Interviewer: How does a nanobody grip a mostly helical surface where oily side chains lie beside polar ones? The target is an HTH merR-type domain-containing protein from unclassified Candidatus Dependentiae.

Target sequence: MAQWLIKEISDLTKVSVRMLHHYDKLGLLKPSVRASNNYRYYSEQDLAKLQQIIALKFFGFGLGQIKNILQKN

Starting nanobody: QVQLVESGGGLVQAGGSLRLSCAASGRTDSFLAMGWFRQAPGKEREFVAVVIYFNGSTDYAHSVKGRFTISRDNAKNTVYLQMNSLKPEDTAVYYCAVSSVFSTGRDAAYWGQGTQVTVSS

The two are predicted to dock like this:
């Protein structure tokens, strides 16, 4: 299973580490895997959710709106 | 690769209606959201309406709420914009846009070529 540290997913998606921390703080997107080395990793499901956030931001939605949209599933 | 083709624009009197269509072809199985923007001469492109694929939610710019309706035909990979009670300020080139899982990053949307809507007073 592919997993990414915050820097790795930041490079892959072009979302800054600062913004990813902000998403975590807001409860919008959290790295869902905690390894025994105490590092936190993003899963493939986390990447898919981040891609949805990026797509919705393109259409001009605010982060609160995006959180609500993603919770309706 | 995704191609978007808009149709349905034209000239209409104020108070009239038009229905825009946007047909998508190519890799359509990974769309996340599809919608409409518009650009009037000398103005920046602005959001009009969107449908969210994974839950069917819609949203609209405040200026068009209650007058415009976005809808989707899943079988044809087509979205529509029904525009009622048109006003001269609705005059613009209307662009279809889509975001997909493959359009991530800052440049991550496919755009159509646009269709002109002109509303005469």
């Amino acid at each position: 299973m592919a997993q990414w540290l915050i820097k790795e997913i930041s490079d892959l998606t072009k979302v800054s580490v600062r913004m990813l921390h902000h998403y975590d703080k807001l409860g919008l997107l959290k790295p869902s895997v905690r390894a025994s080395n105490n590092y936190r990793y993003y899963s493939e499901q986390d990447l898919a959710k981040l891609q949805q956030i990026i797509a919705l931001k393109f259409f001009g939605f605010g982060l609160g709106q995006i959180k609500n949209i993603l919770q309706k599933n | 690769q995704v191609q978007l083709v808009e149709s349905g624009g034209g000239l209409v009197q104020a108070g009239g209606s038009l229905r825009l269509s946007c047909a998508a072809s190519g890799r359509t199985d990974s769309f996340l959201a599809m919608g409409w923007f518009r650009q009037a001469p000398g103005k920046e492109r602005e959001f009009v309406a969107v449908v969210i694929y994974f839950n069917g939610s819609t949203d609209y710019a405040h200026s068009v709420k209650g007058r415009f309706t976005i809808s989707r035909d899943n079988a044809k990979n087509t979205v529509y914009l029904q525009m009622n009670s048109l006003k001269p300020e609705d005059t613009a080139v209307y662009y279809c846009a889509v975001s997909s899982v493959f359009s991530t990053g800052r440049d991550a949307a496919y755009w159509g070529q646009g269709t002109q809507v002109t509303v005469s007073s």

Designer: It has to cover the oily groups without stranding polar ones away from water. At the start, its framework and CDR loops surround the target's F58, F59 and F61, while CDR2 reaches L56 and I69. Numbering runs sequentially along each chain. All structures and binding effects here are computed, not measured.

Interviewer: Binder F54, in CDR2, touches target Q52, I69, L70 and N73. Is F54W worth pursuing?

Designer: Yes, it is predicted to bind far better, and becomes the current lead. Tryptophan rests against target Q52 and L56, where its broader ring probably buries more surface.

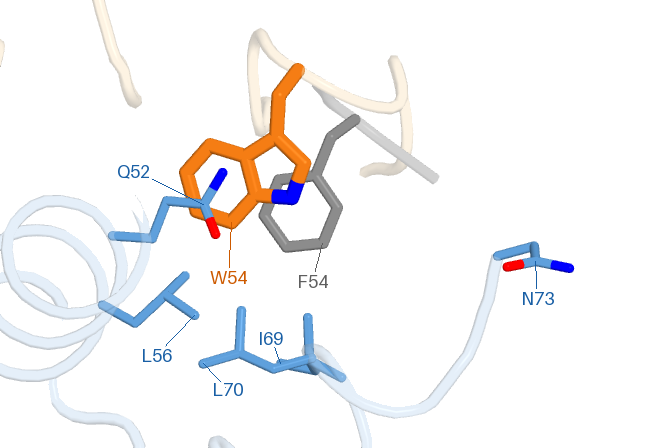
F54W beside target Q52, L56, I69, L70 and N73, with the old side chain gray, the new one orange and target residues blue. These views use one predicted model apiece and draw its polar contacts as dashes; the text follows the consensus of the predictions, so the two can differ.

Interviewer: Binder I52 touches target L56, while R106 in CDR3 has no stable partner. Do I52S and R106I reduce affinity?

Designer: Yes, predicted affinity falls sharply. Neither new residue holds a contact. Uncovering L56 is a plausible cost, though the changes come together.

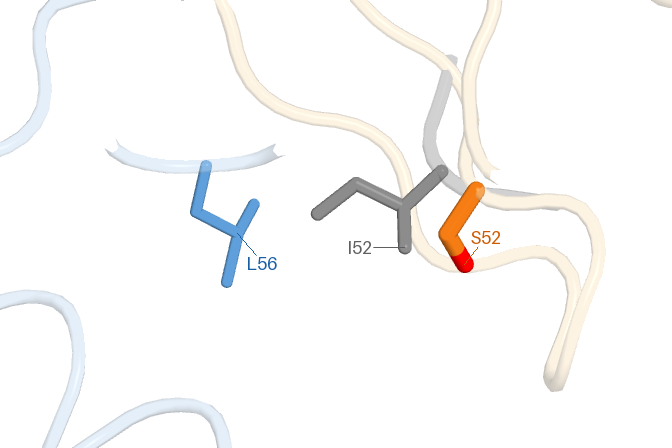
I52S beside target L56.

Interviewer: Binder W54 lies against target Q52 and L56, and G105 grazes target T13 and K14. Does W54H with G105L outperform the current lead?

Designer: No, it is predicted to do far worse. No reliable pose emerges. A smaller, more polar ring or a crowded CDR3 could be responsible.

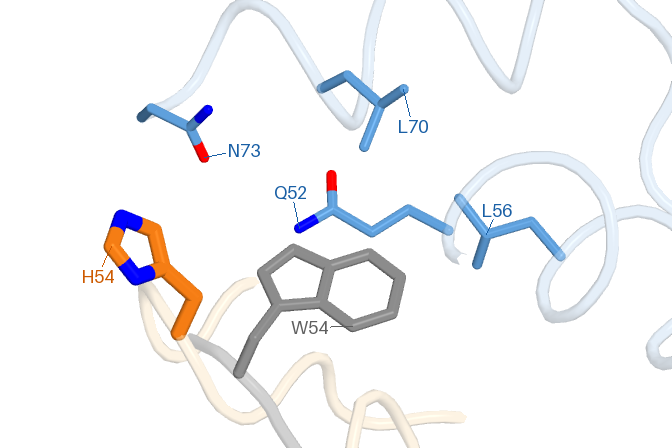
W54H with target Q52, L56, L70 and N73.

Interviewer: Binder G35 just brushes target F59. Does G35V leave binding better or worse?

Designer: Much worse, by prediction. Valine reaches F59, but the pose shifts and binder A33 and F47 lose that ring. Glycine seems to leave room that F59 needs.

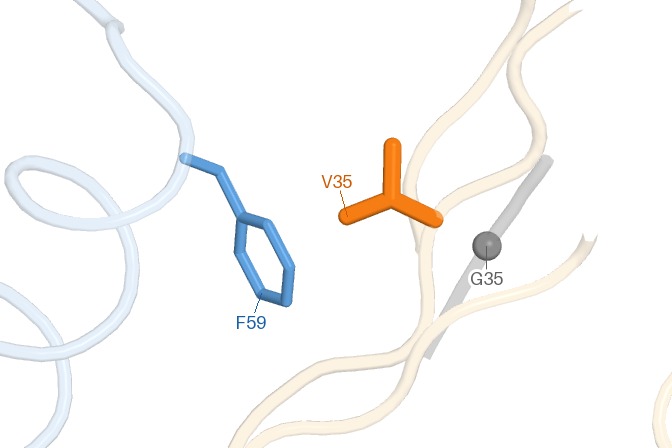
G35V beside target F59, with the old binder laid onto the new pose.

Interviewer: In CDR3, T104 skims target L12 and T13, and G105 skims T13 and K14. How do T104S and G105D alter recognition?

Designer: Predicted recognition worsens greatly. The binder sits differently, with both residues only grazing target K57. Losing glycine's flexibility may matter, but the contacts don't settle it.

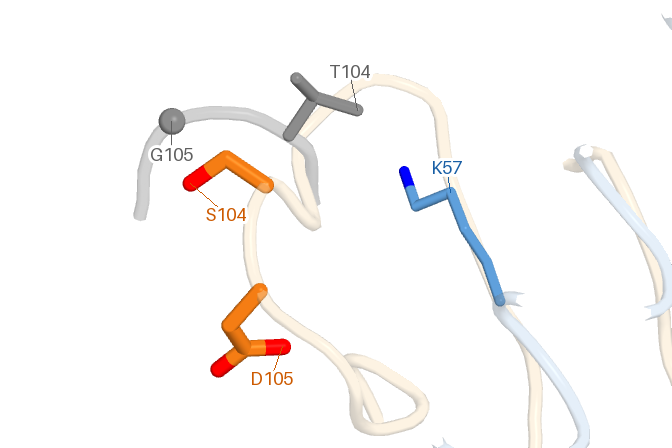
T104S and G105D near target K57, with the old binder laid onto the new pose.

Interviewer: Is T104K favourable, given that same light touch on target L12 and T13?

Designer: It is predicted to be neutral, so the current lead stays. Lysine finds no lasting partner and probably faces water. Binder F102 gains contact with target T13 and a backbone hydrogen bond to Q51, while binder F37 loses target F58.

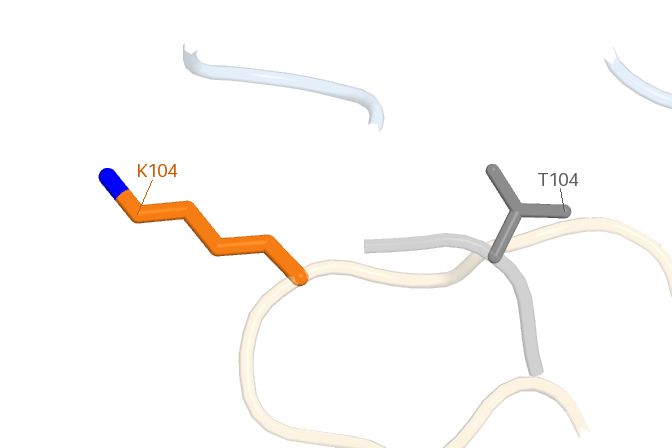
T104K, with no target residue close enough to draw.

Interviewer: Binder V50, in CDR2, nestles against target F59 and F61. Is V50K worth pursuing?

Designer: No, predicted binding is far weaker, with no dependable pose. Burying a charge against these rings would be costly without a compensating partner.

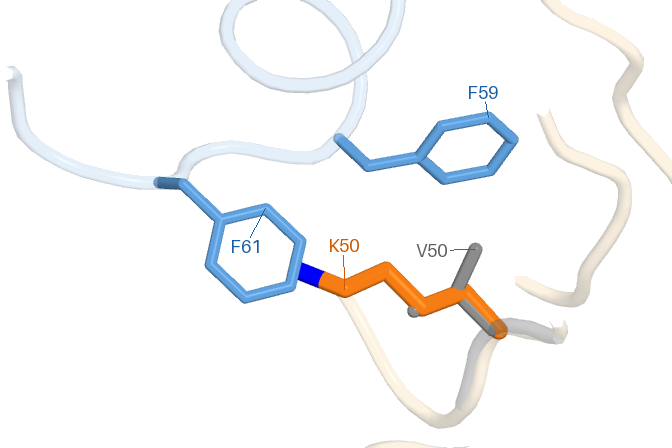
V50K laid onto the earlier pose, beside target F59 and F61.

Interviewer: Does W54L, replacing the binder's ring on target Q52 and L56, reduce affinity?

Designer: Yes, computed affinity drops steeply. Leucine keeps Q52 but loses L56. Being oily is apparently not enough here without tryptophan's broad, flat face.

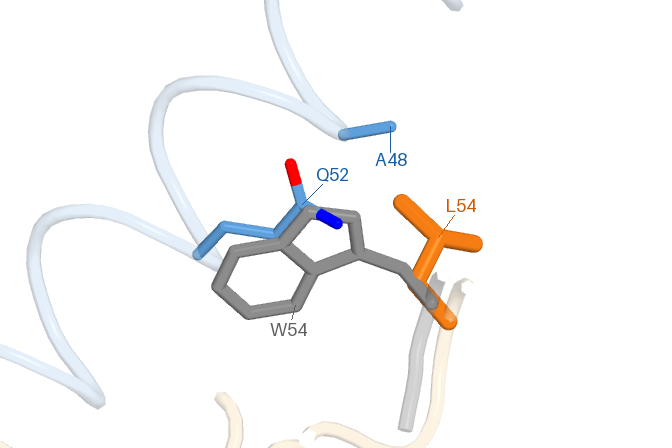
W54L near target A48 and Q52, with the old binder laid onto the new pose.

Interviewer: A33 in CDR1 touches target F59, and binder W54 covers target Q52 and L56. Does A33F with W54T beat the current lead?

Designer: No, it is predicted to fall far behind, and no convincing pose forms. Phenylalanine may crowd F59, while threonine gives up the large ring. Either could suffice.

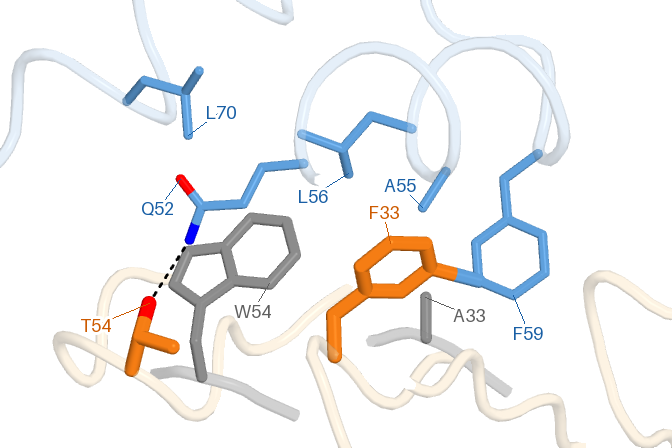
A33F and W54T with target Q52, A55, L56, F59 and L70.

Interviewer: Binder I52 meets target L56, and T104 brushes target L12 and T13. Is binding better or worse with I52V and T104V?

Designer: Worse, in the prediction. V52 keeps L56, and V104 settles against target Q51, I54 and A55. The contacts don't explain the decline.

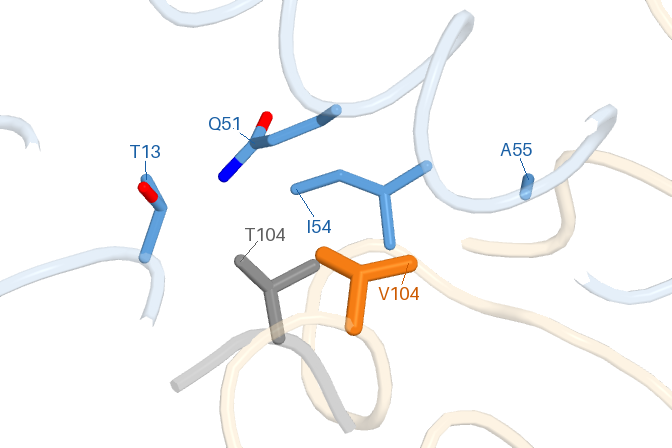
T104V beside target T13, Q51, I54 and A55.

Interviewer: Binder A33 touches target F59, and A97 in CDR3 touches both F58 and F59. How do A33R and A97L affect recognition?

Designer: It is predicted to deteriorate badly, leaving no credible pose. Both changes add bulk where the target's rings come close, and arginine adds charge, so crowding or buried charge seems likely.

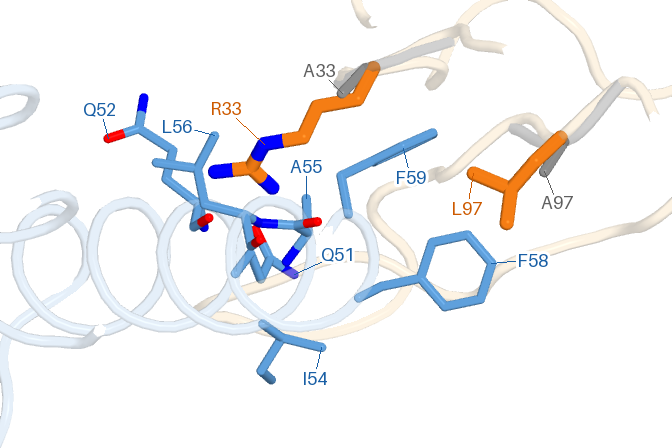
A33R and A97L laid onto the earlier pose, near target A55, L56, F58 and F59.

Interviewer: Is I52S favourable by itself, replacing the binder's isoleucine on target L56?

Designer: No, it is predicted to be strongly unfavourable. Serine loses L56, and binder F37 loses target F58. Serine is probably too small, and this change alone could account for the earlier result with R106I.

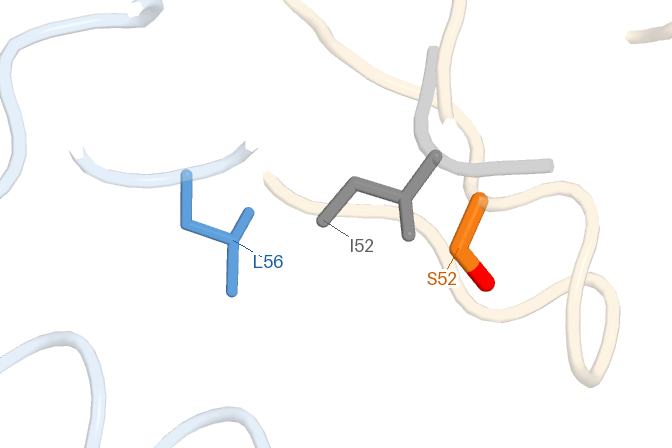
I52S next to target L56.

Interviewer: Binder W54 rests on target Q52 and L56, and V101 in CDR3 on target Q51. Is W54F with V101I worth pursuing?

Designer: No, it is expected to bind far worse, and its pose is uncertain. Restoring phenylalanine presumably surrenders the earlier gain, leaving isoleucine's share unclear.

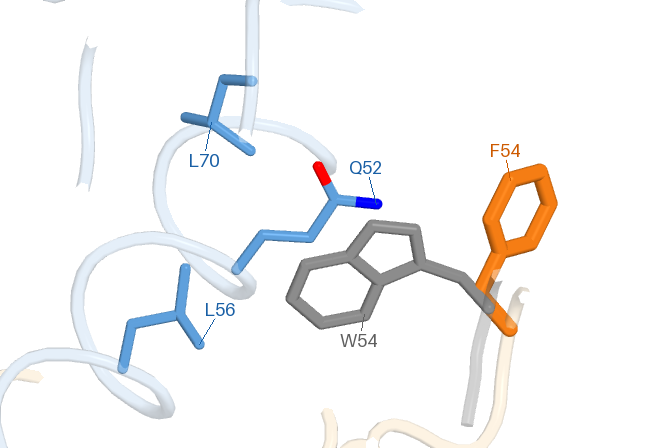
W54F laid onto the earlier pose, with target Q52, L56 and L70.

Interviewer: L32 in CDR1 contacts target Q51 and A55, and S99 in CDR3 also meets A55. Do L32G and S99R lower affinity?

Designer: Yes, modelled affinity falls heavily. Glycine holds nothing, and arginine lies along target A55 and F58 in a shifted pose. Binder F37 and A97 lose target F58 and F59 respectively, perhaps because arginine wedges the surfaces apart.

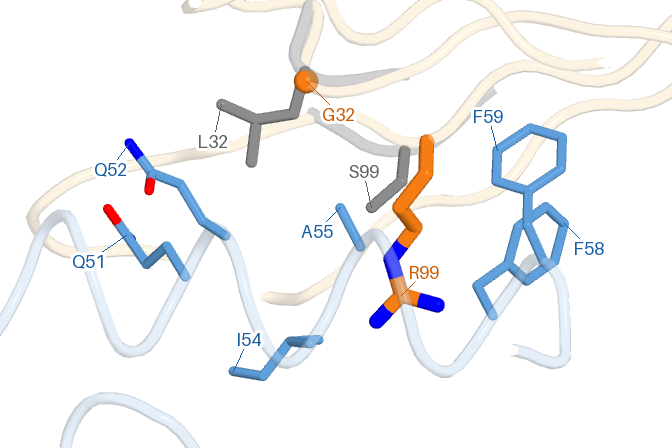
L32G and S99R near target Q51, A55, F58 and F59.

Interviewer: Binder L32 sits on target Q51 and A55, while G105 grazes target T13 and K14. Does L32Y with G105Y outperform the current lead?

Designer: No, it is predicted to do much worse. Y32 hydrogen-bonds to target Q51, and Y105 reaches target L12, L47 and Q51. However, binder R106 now approaches target K14, and binder F37 loses target F58. Repulsion between those positive charges may help outweigh the gains.

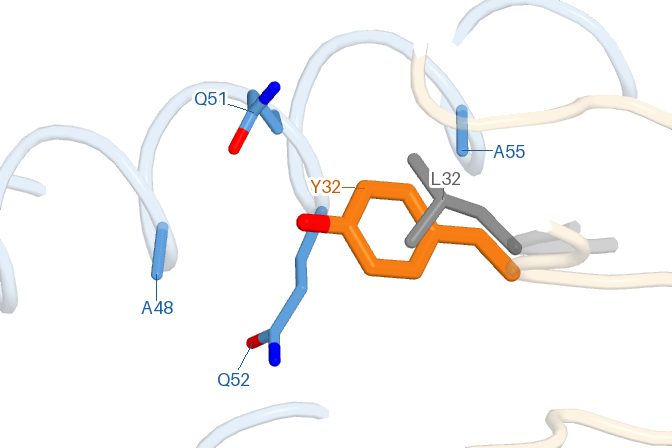
L32Y with target A48, Q51, Q52 and A55.

Interviewer: Binder I52 touches target L56, and V101 touches target Q51. Do I52T and V101D leave binding better or worse?

Designer: Neither; predicted binding is about equal, and the current lead stays. Both contacts become faint, but binder F47 gains target F61, and binder F102 engages target T13 and Q51. These may compensate, and threonine retains a branched shape that serine lacks.

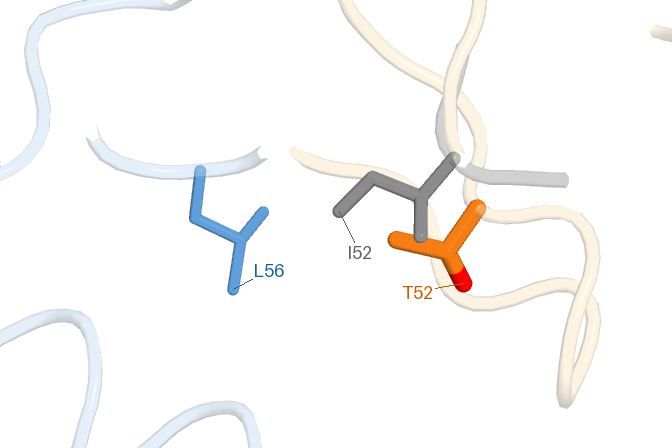
I52T beside target L56.

Interviewer: Binder V50 meets target F59 and F61, and W54 meets target Q52 and L56. How do V50I and W54Y alter recognition?

Designer: Predicted recognition is far poorer. Isoleucine only skims target L56 and F59, and tyrosine holds no contact. The pose shifts, taking binder A33 and F47 off F59. Extra bulk at 50, the loss of tryptophan, or both may unseat the binder.

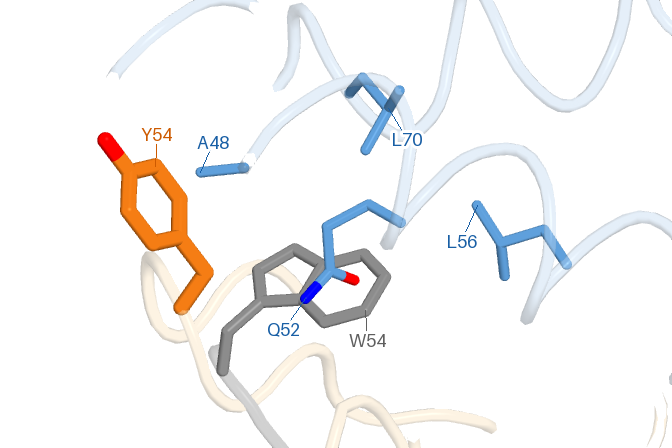
W54Y with target A48, Q52, L56 and L70.

Interviewer: Binder I52 rests on target L56, while S103 in CDR3 has no regular partner. Are I52Y and S103T favourable?

Designer: Yes, the pair is predicted to bind better, and this mutant becomes the current lead. Y52 spans target L56 and I69, and binder F47 gains target F61, though binder A97 loses target F59. Tyrosine's reach is a plausible explanation because T103 makes no steady contact, but neither change is tested alone.

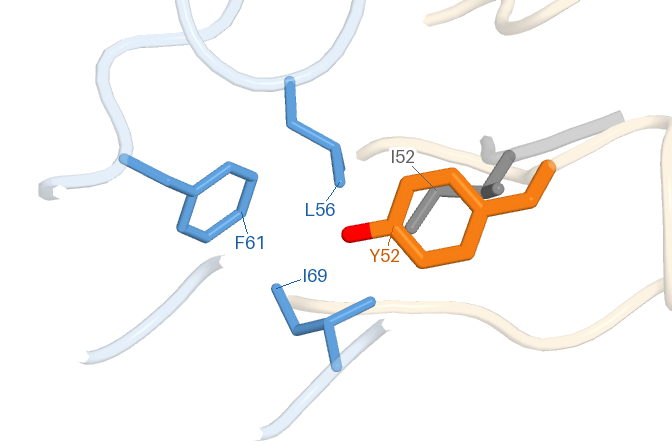
I52Y beside target L56, F61 and I69.

Interviewer: In that lead, binder W54 still covers target Q52 and L56, and R106 has no stable partner. Is W54L with R106D worth pursuing?

Designer: No, predicted binding is far worse. Leucine moves to target A48, aspartate finds no partner, and the shifted pose pulls binder F47 and V50 off target F59. Losing tryptophan is the likely cause, given the earlier result for W54L alone.

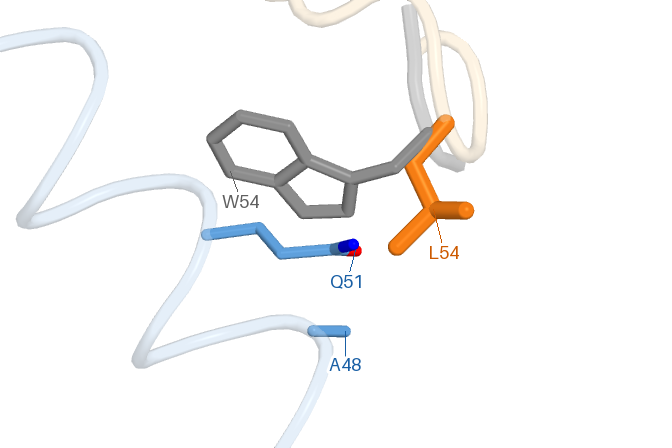
W54L near target A48 and Q51, with the old binder laid onto the new pose.

Interviewer: Which design comes out best?

Designer: The one carrying F54W, I52Y and S103T. It has a confidently modelled interface and is predicted to bind far better than the start.

Final sequence: QVQLVESGGGLVQAGGSLRLSCAASGRTDSFLAMGWFRQAPGKEREFVAVVYYWNGSTDYAHSVKGRFTISRDNAKNTVYLQMNSLKPEDTAVYYCAVSSVFTTGRDAAYWGQGTQVTVSS

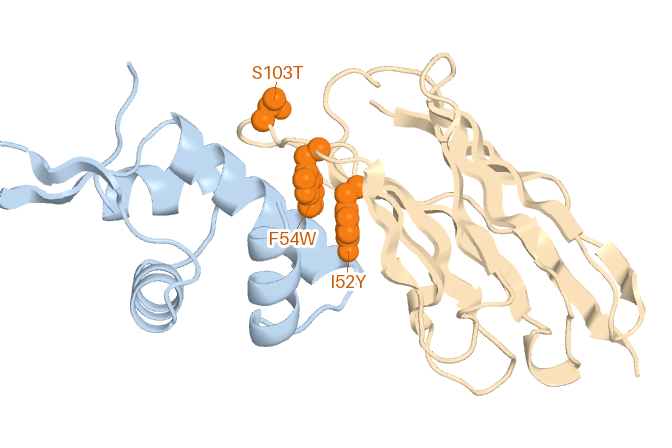
The final complex, with the target pale blue, the binder pale orange and side chains that differ from the start as orange spheres.

Interviewer: What does this target want from a binder?

Designer: The predictions favor a close, largely nonpolar cradle for target F58, F59 and F61, built from binder F37, F47, V50 and W111, with small residues at 33, 35 and 97. In CDR2, they favor tryptophan at 54 against target Q52 and L56, and tyrosine at 52, alongside T103, reaching target L56 and I69. Binder L32, S99, V101 and F102 cover the neighbouring surface around target Q51, I54 and A55, while binder position 104 tolerates lysine.

They argue against serine at binder position 52, smaller residues at 54, and bulk or positive charge inside the cradle. Every mutant replacing binder G105 also fares poorly, though always with another change. Added contacts seem to help only when the binder stays well seated around the target's aromatic rings.